User: What chemical problem does this site on an Armatimonadota acylphosphatase pose for an antibody Fv?

Target: MSSIIYRATIVVIGRVQGVGFRYWTVAEVHALRLPVTGTVRNQADGSVEVVAESADRSAIEQLLARLATGPGLARVDAVHPIYESSVERRYTDFKVSF

Starting Fv: VH: EVQLQQSGPELVKPGASVKISCKASGYDFIYYRVNWMKQSPEKSLEWIGEINPLIGATTDNQKFKAKATLTVDKSSSTAYMQLKSLTSEDSAVYYCARIRPGYWGQGTSVTVSS VL: DIVLTQSPASLAVSLGQRATISCRASESVLFNDQNFLQWYQQKPGQPPKVLIYAGKKRVSGVPARFSGSGSGTDFSLNIHPVEEDDIAMYFCQQRLSDPYTFGGGTKLEIK

Here is the predicted structure of the unmutated complex.
Amino acid sequence: MSSIIYRATIVVIGRVQGVGFRYWTVAEVHALRLPVTGTVRNQADGSVEVVAESADRSAIEQLLARLATGPGLARVDAVHPIYESSVERRYTDFKVSF
Amino acid sequence: EVQLQQSGPELVKPGASVKISCKASGYDFIYYRVNWMKQSPEKSLEWIGEINPLIGATTDNQKFKAKATLTVDKSSSTAYMQLKSLTSEDSAVYYCARIRPGYWGQGTSVTVSS
Amino acid sequence: DIVLTQSPASLAVSLGQRATISCRASESVLFNDQNFLQWYQQKPGQPPKVLIYAGKKRVSGVPARFSGSGSGTDFSLNIHPVEEDDIAMYFCQQRLSDPYTFGGGTKLEIK
């Protein structure tokens, strides 16, 4: 029986570009040793998109709480996750994408 | 439908405290900051502060730091602002708001009179 | 604090004409090619409503006769053609730097 894989697509809204958000996100995932794979990228509308996949939904929730704070120069107005369950894993690592 | 429903008007004496509630519905409350604004009788608007319901962190306008305390109750999707040591200068309409996308509560009138 | 100066304080415009409201910031509100400037409409007896954000982006459902322009320190809200329903107070707000300050407001009337 395979583990259920959860995916969250998280849109981070606020003063979140040009503040080191993307690389900070990757650093947080690695420093906290979260069992999360996915990507982080800037979007044209000024938001940051984070896609996070894990068999451990609580790991995604921990990442979400960190994203709601952001790095020191950021001002996060909202984090808006859309969750999916029973997905085929798409990512093998967690990194910035462009 | 997104709705921010504020508690009713308050008529209080100087030195009292009031606690204004702001109940959210129609969206996932914990994912959006809640802002508070004061509108004086002369219609000028001031930002009081904001609270992030997911993590409980606040950012306060220093002018109001001693006056206002912001809290949330995640289980009831309700934000609160407590105003203390009220004076006549605190008589105003107070709004809670979600900024992005923007939606404001209906306002709470606070009247401080002797 | 970033001070926002609106002008005029009061404006009377004939139906169908153009109303122009200015908002000047004491410091630039542009960061990473985004302007952190919003415009609000407050009709009598109602809470403020966001019309424009990021200086010029119209909120969904706001009529096209409302437009925002400018960047950095100088911003304008244009209403053309002015309709009876536009009688309101109008405010700008910056959200780049706390405290998130408002302009003093502009009262629009129909003459």

Model: The site mixes hydrophobic patches, exposed backbone and opposite charges. The target's helical L64, A65 and A68 lie by a strand carrying R75, D77 and V79, while R15 leads into a loop at Q17 to V19. Numbering is sequential along each chain, not by antibody convention. All structures and outcomes here are computed, with no experimental check.

User: What happens in a trial of heavy R33->Y, E50->R and L54->A with light L96->I?

Model: It is far inferior by the score, with no reliable pose. Heavy R33 originally hydrogen-bonds to the backbone of target V76 and D77, and the two leucines contact target L64 and R15. Heavy E50 pairs with target R75, so arginine there may repel, though no substitution is isolated.

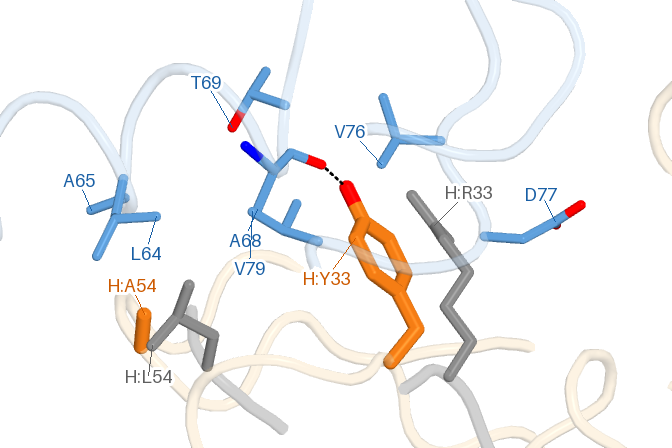
Heavy R33->Y and L54->A near target L64, V76 and D77, with old side chains gray, new ones orange and the target blue. Dashes in these pictures mark polar contacts in a single prediction; a bond that most other predictions lack is treated as absent in the text.

User: And light F31->Y with F36->V?

Model: A much weaker binder is expected, and its placement is uncertain. Both phenylalanines rest against target R15, with light F31 also reaching G18 and V19. Valine may cover too little of the arginine.

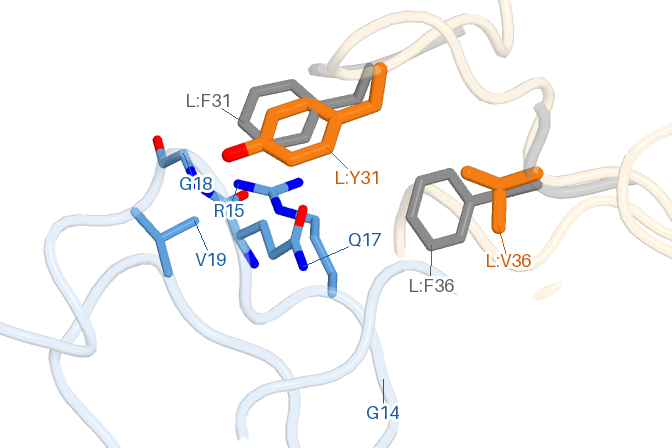
Light F31->Y and F36->V, overlaid on the earlier pose, by target R15, G18 and V19.

User: What about heavy I99->G alone?

Model: The score rates it inferior, and no dependable pose emerges. Heavy I99 has no lasting target contact, so contacts do not explain this; glycine might loosen CDR-H3.

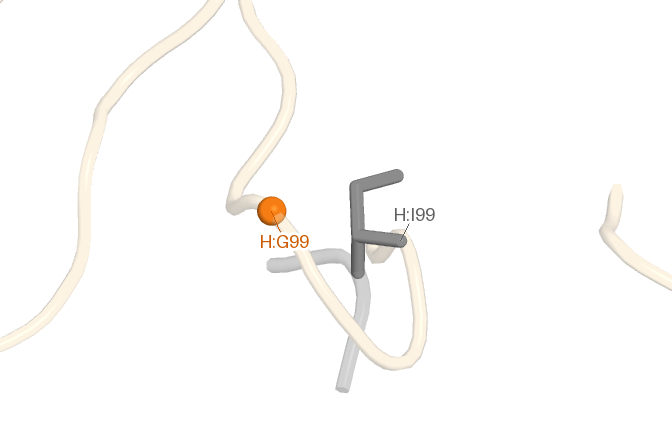
Heavy I99->G, with no target residue near enough to draw.

User: Suppose heavy Y31->L, I55->N and P101->L come with light D98->L?

Model: Predicted binding is much weaker, without a trustworthy pose. In the starting design, heavy Y31 lies against target L64, V79 and P81, heavy I55 meets A65, and light D98 pairs with R75. Heavy P101 has no steady contact, but could shape its loop. The cause remains unresolved.

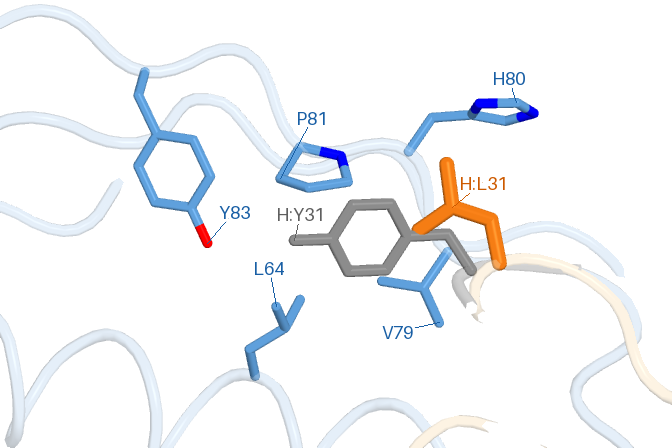
Heavy Y31->L near target L64, V79 and P81.

User: How does heavy I55->N fare with light D98->S?

Model: It is superior by the score and becomes the best design so far. Heavy N55 gives up target A65 and grazes T69, while heavy L54 shifts from L64 to A65. Light S98 loses the salt bridge to target R75, but light R95 gains a backbone hydrogen bond there. That bridge seems dispensable, although the gain has no clear source.

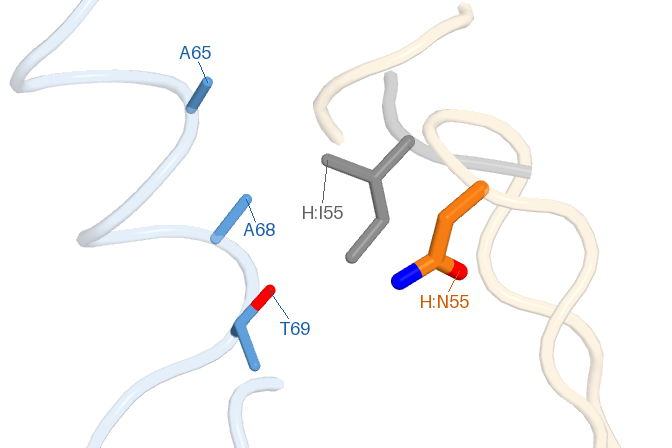
Heavy I55->N beside target A65, A68 and T69.

User: What does heavy Y31->L do by itself?

Model: The score is about level, so Y31 stays. Leucine keeps the backbone hydrogen bond and packing with target V79, trading L64 for P81. An aromatic ring appears unnecessary here.

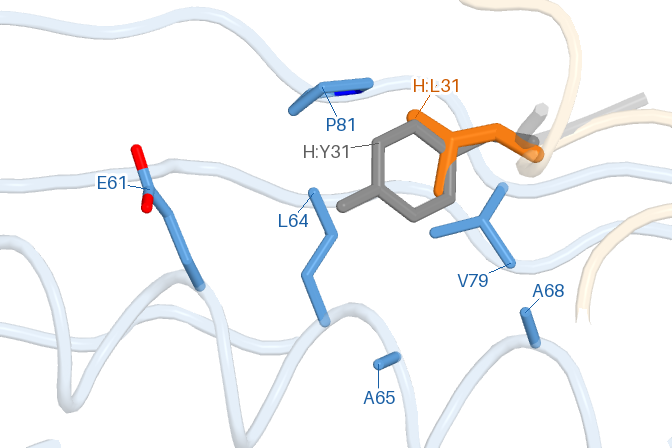
Heavy Y31->L among target L64, V79 and P81.

User: And light F36->Y with Y100->R?

Model: This pair is expected to be a weaker binder. Light Y36 still sits against target R15, but position 100 stops packing on R75 and only brushes D77. Replacing a ring beside arginine with another positive charge is the likelier cost.

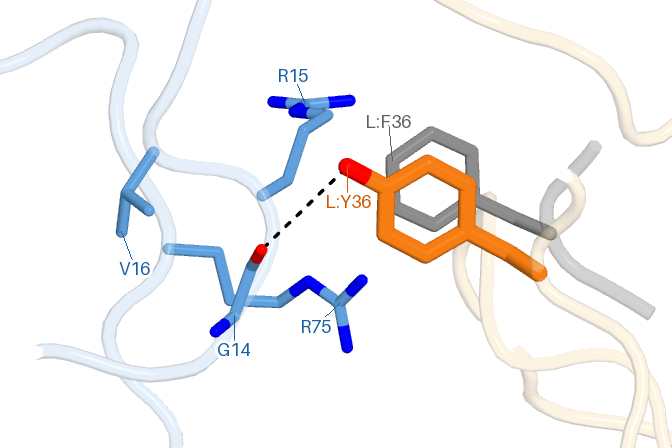
Light F36->Y near target R15 and R75.

User: What comes of heavy N52->F?

Model: A stronger binder is predicted, and the substitution is kept. Asparagine only skims target A68 and T69, whereas phenylalanine contacts A68 and V76 through V79. Filling this largely hydrophobic space between helix and strand apparently outweighs contacts lost by heavy L54 and light R95.

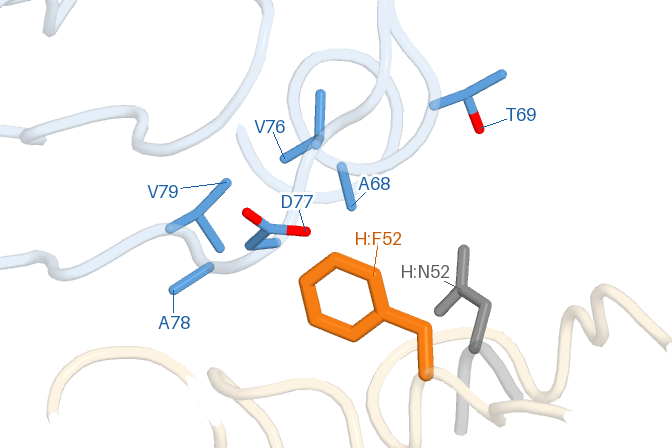
Heavy N52->F by target A68, V76 and V79.

User: What about heavy I99->G together with light R95->S?

Model: The combination is superior by the score, and both carry forward. Heavy G99 still has no steady contact. Light 95 gives up its salt bridge to target D77, heavy R33 forms one instead, and heavy N35 gains a hydrogen bond to R75. Since glycine alone fared worse earlier, removing the arginine may relieve crowded positive charges.

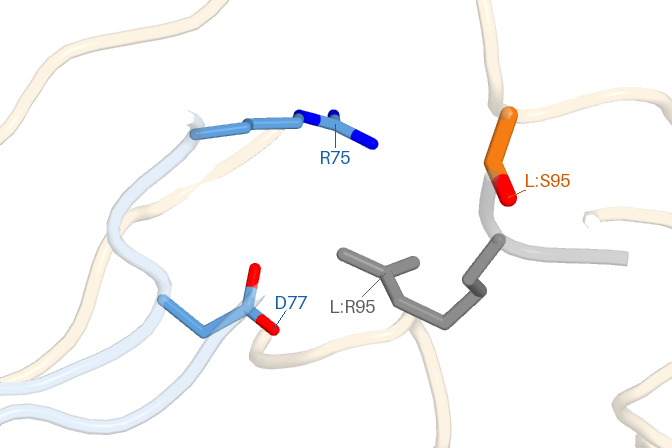
Light R95->S near target R75 and D77.

User: How do heavy D28->T, Y31->L and R33->K do with light Y100->L?

Model: They are inferior by the score to the best design so far. Heavy K33 keeps the bonds to the target's backbone but loses the D77 salt bridge, and light L100 and heavy N35 no longer hydrogen-bond to R75. These polar losses are plausible causes, as heavy 28 stays out of contact and L31 was neutral alone.

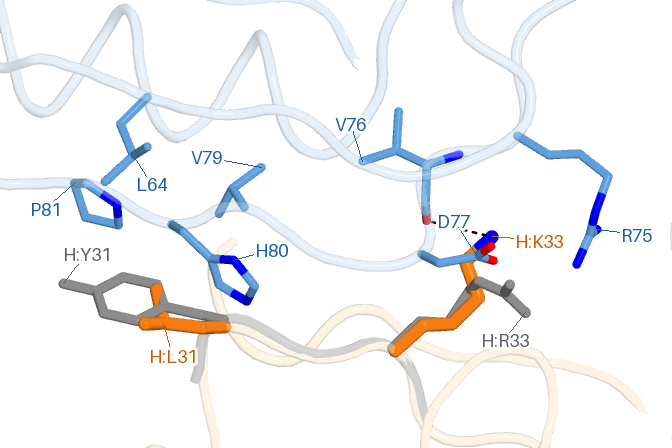
Heavy Y31->L and R33->K along target R75, D77, V79 and P81.

User: And heavy F52->I with N55->W?

Model: Expected binding is far weaker, and the pose is unreliable. Branched isoleucine may fit poorly where the flat ring meets target A68 and V76. Heavy N55 by now hydrogen-bonds to target T69 and the A65 backbone, which bulky tryptophan is unlikely to reproduce.

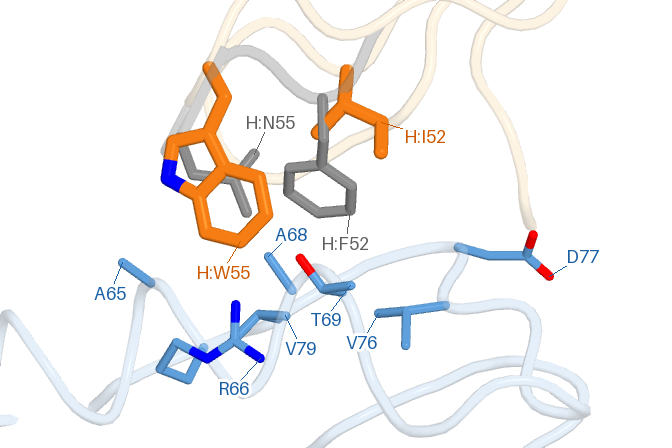
Heavy F52->I and N55->W near target A65, A68, T69 and V76.

User: What about heavy D28->E and Y31->P?

Model: By the score this is far inferior, with no settled pose. Heavy D28 has no steady contact, so suspicion falls on proline, which lacks a backbone NH and could distort the pairing with target V79.

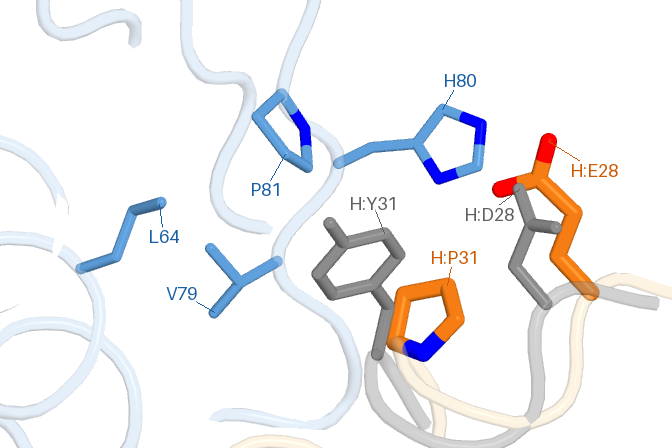
Heavy Y31->P and D28->E, with target L64, V79 and P81.

User: What if heavy E50->I accompanies F52->Y?

Model: The prediction is a much weaker binder, of uncertain placement. Isoleucine cannot form the salt bridge to target R75, and tyrosine may push a hydroxyl into the hydrophobic space by A68 and V79. Either could be responsible.

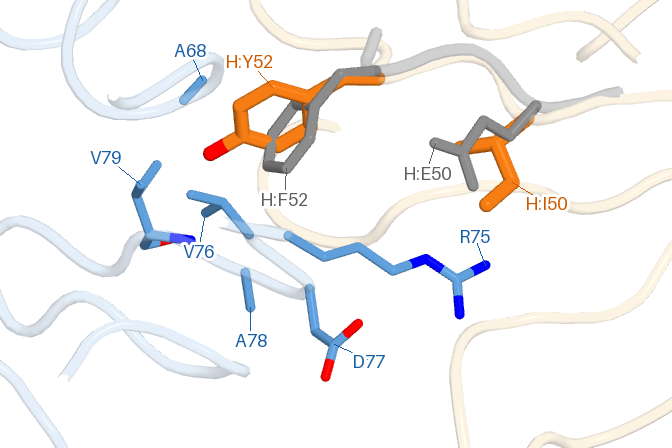
Heavy F52->Y and E50->I, overlaid on the earlier pose, near target A68, R75 and V79.

User: How about heavy A57->V and R100->A with light F31->H and F36->W?

Model: This trial is superior by the score, and all four are retained. Light H31 trades packing on target R15 and V19 for contact with G18, including a hydrogen bond to its backbone. Light W36 offers R15 a broader ring. Heavy 57 still just grazes target T69, while heavy A100 gives up a D77 salt bridge and light Y100 its R75 hydrogen bond. The new rings may help, but the credit cannot be divided.

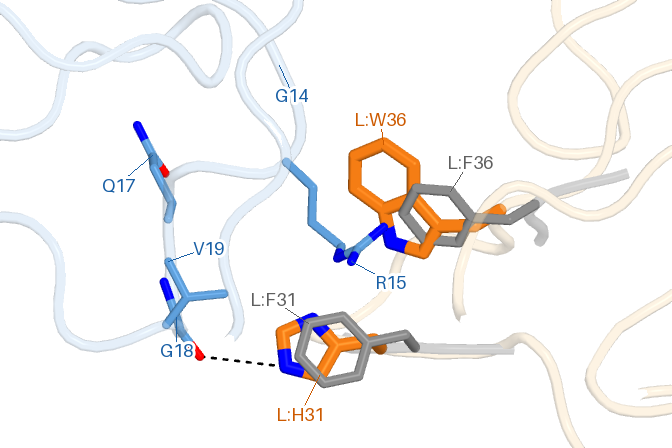
Light F31->H and F36->W by target R15, G18 and V19.

User: And heavy Y31->W and N55->E with light N32->Q and W36->R?

Model: It is expected to bind much more weakly, with no credible pose. Light R36 would face target R15 with a like charge. Heavy N55 and light N32 bond to the target's backbone at A65 and Q17, where longer side chains may misfit, and heavy W31 could crowd V79. None is tested separately.

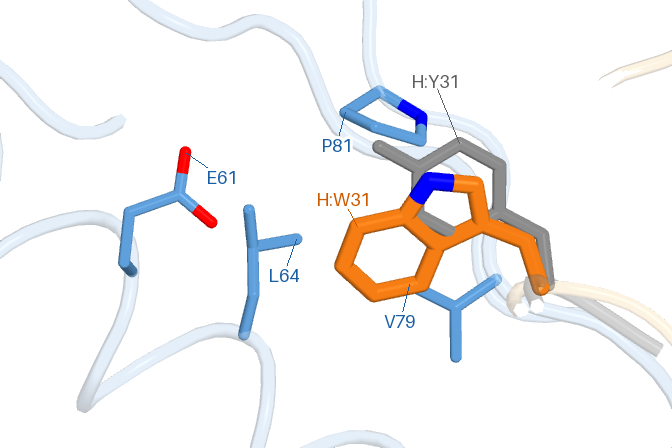
Heavy Y31->W near target L64, V79 and P81.

User: What happens with heavy Y32->D and light S95->D?

Model: The pair comes out inferior by the score. Heavy D32 loses tyrosine's packing on target A78 and H80 and its hydrogen bond to H80. Light D95 gains a salt bridge to target R75, but heavy E50 and N35 lose their bonds to it, suggesting the new charge merely displaces existing partners.

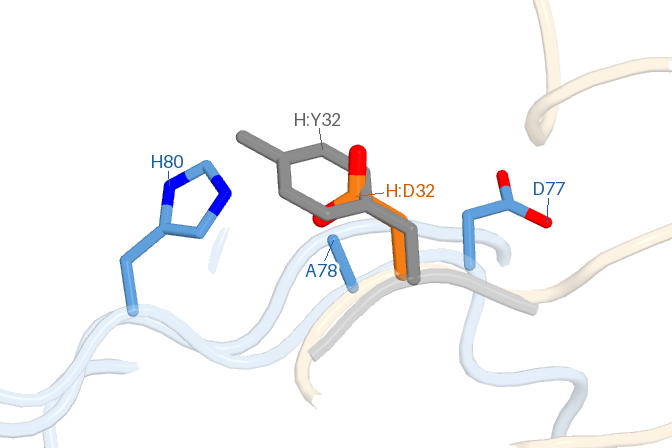
Heavy Y32->D beside target D77, A78 and H80.

User: Which design is best overall?

Model: The one carrying heavy N52->F, I55->N, A57->V, I99->G and R100->A with light F31->H, F36->W, R95->S and D98->S. It is far superior to the start by the score, with a confidently predicted interface.

Final Fv: VH: EVQLQQSGPELVKPGASVKISCKASGYDFIYYRVNWMKQSPEKSLEWIGEIFPLNGVTTDNQKFKAKATLTVDKSSSTAYMQLKSLTSEDSAVYYCARGAPGYWGQGTSVTVSS VL: DIVLTQSPASLAVSLGQRATISCRASESVLHNDQNWLQWYQQKPGQPPKVLIYAGKKRVSGVPARFSGSGSGTDFSLNIHPVEEDDIAMYFCQQSLSSPYTFGGGTKLEIK

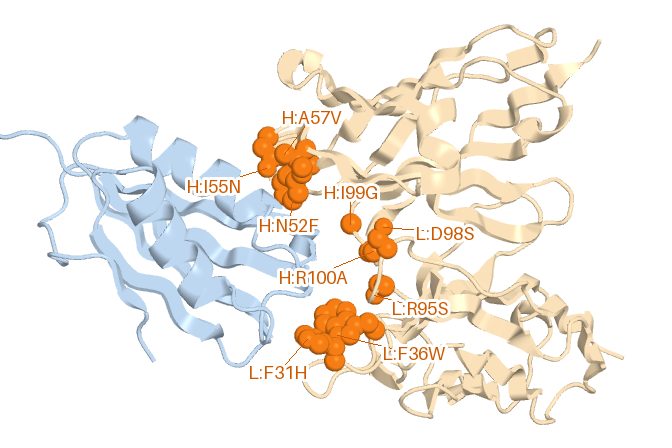
The final complex, with the target pale blue, the binder pale orange and side chains that differ from the start as orange spheres.

User: What does this target want from a binder?

Model: The predictions favor phenylalanine at heavy 52 between the target's helix and strand, the only gain isolated to one substitution. Along that strand, they favor tyrosine or leucine at heavy 31 against V79, tyrosine at heavy 32 for H80, and arginine at heavy 33 for D77. Target R75 suits heavy E50 and N35 and the ring of light Y100, with small, neutral residues at light 95 and 98. Heavy L54 and N55 meet the helix, an aromatic at light 36 covers target R15, and light H31 and N32 bond to the loop's backbone.

With less certainty, since these changes came in groups, the predictions disfavor proline at heavy 31, losing the rings at heavy 32 and 52 or the acid at heavy 50, and adding positive charge beside target R15 or R75.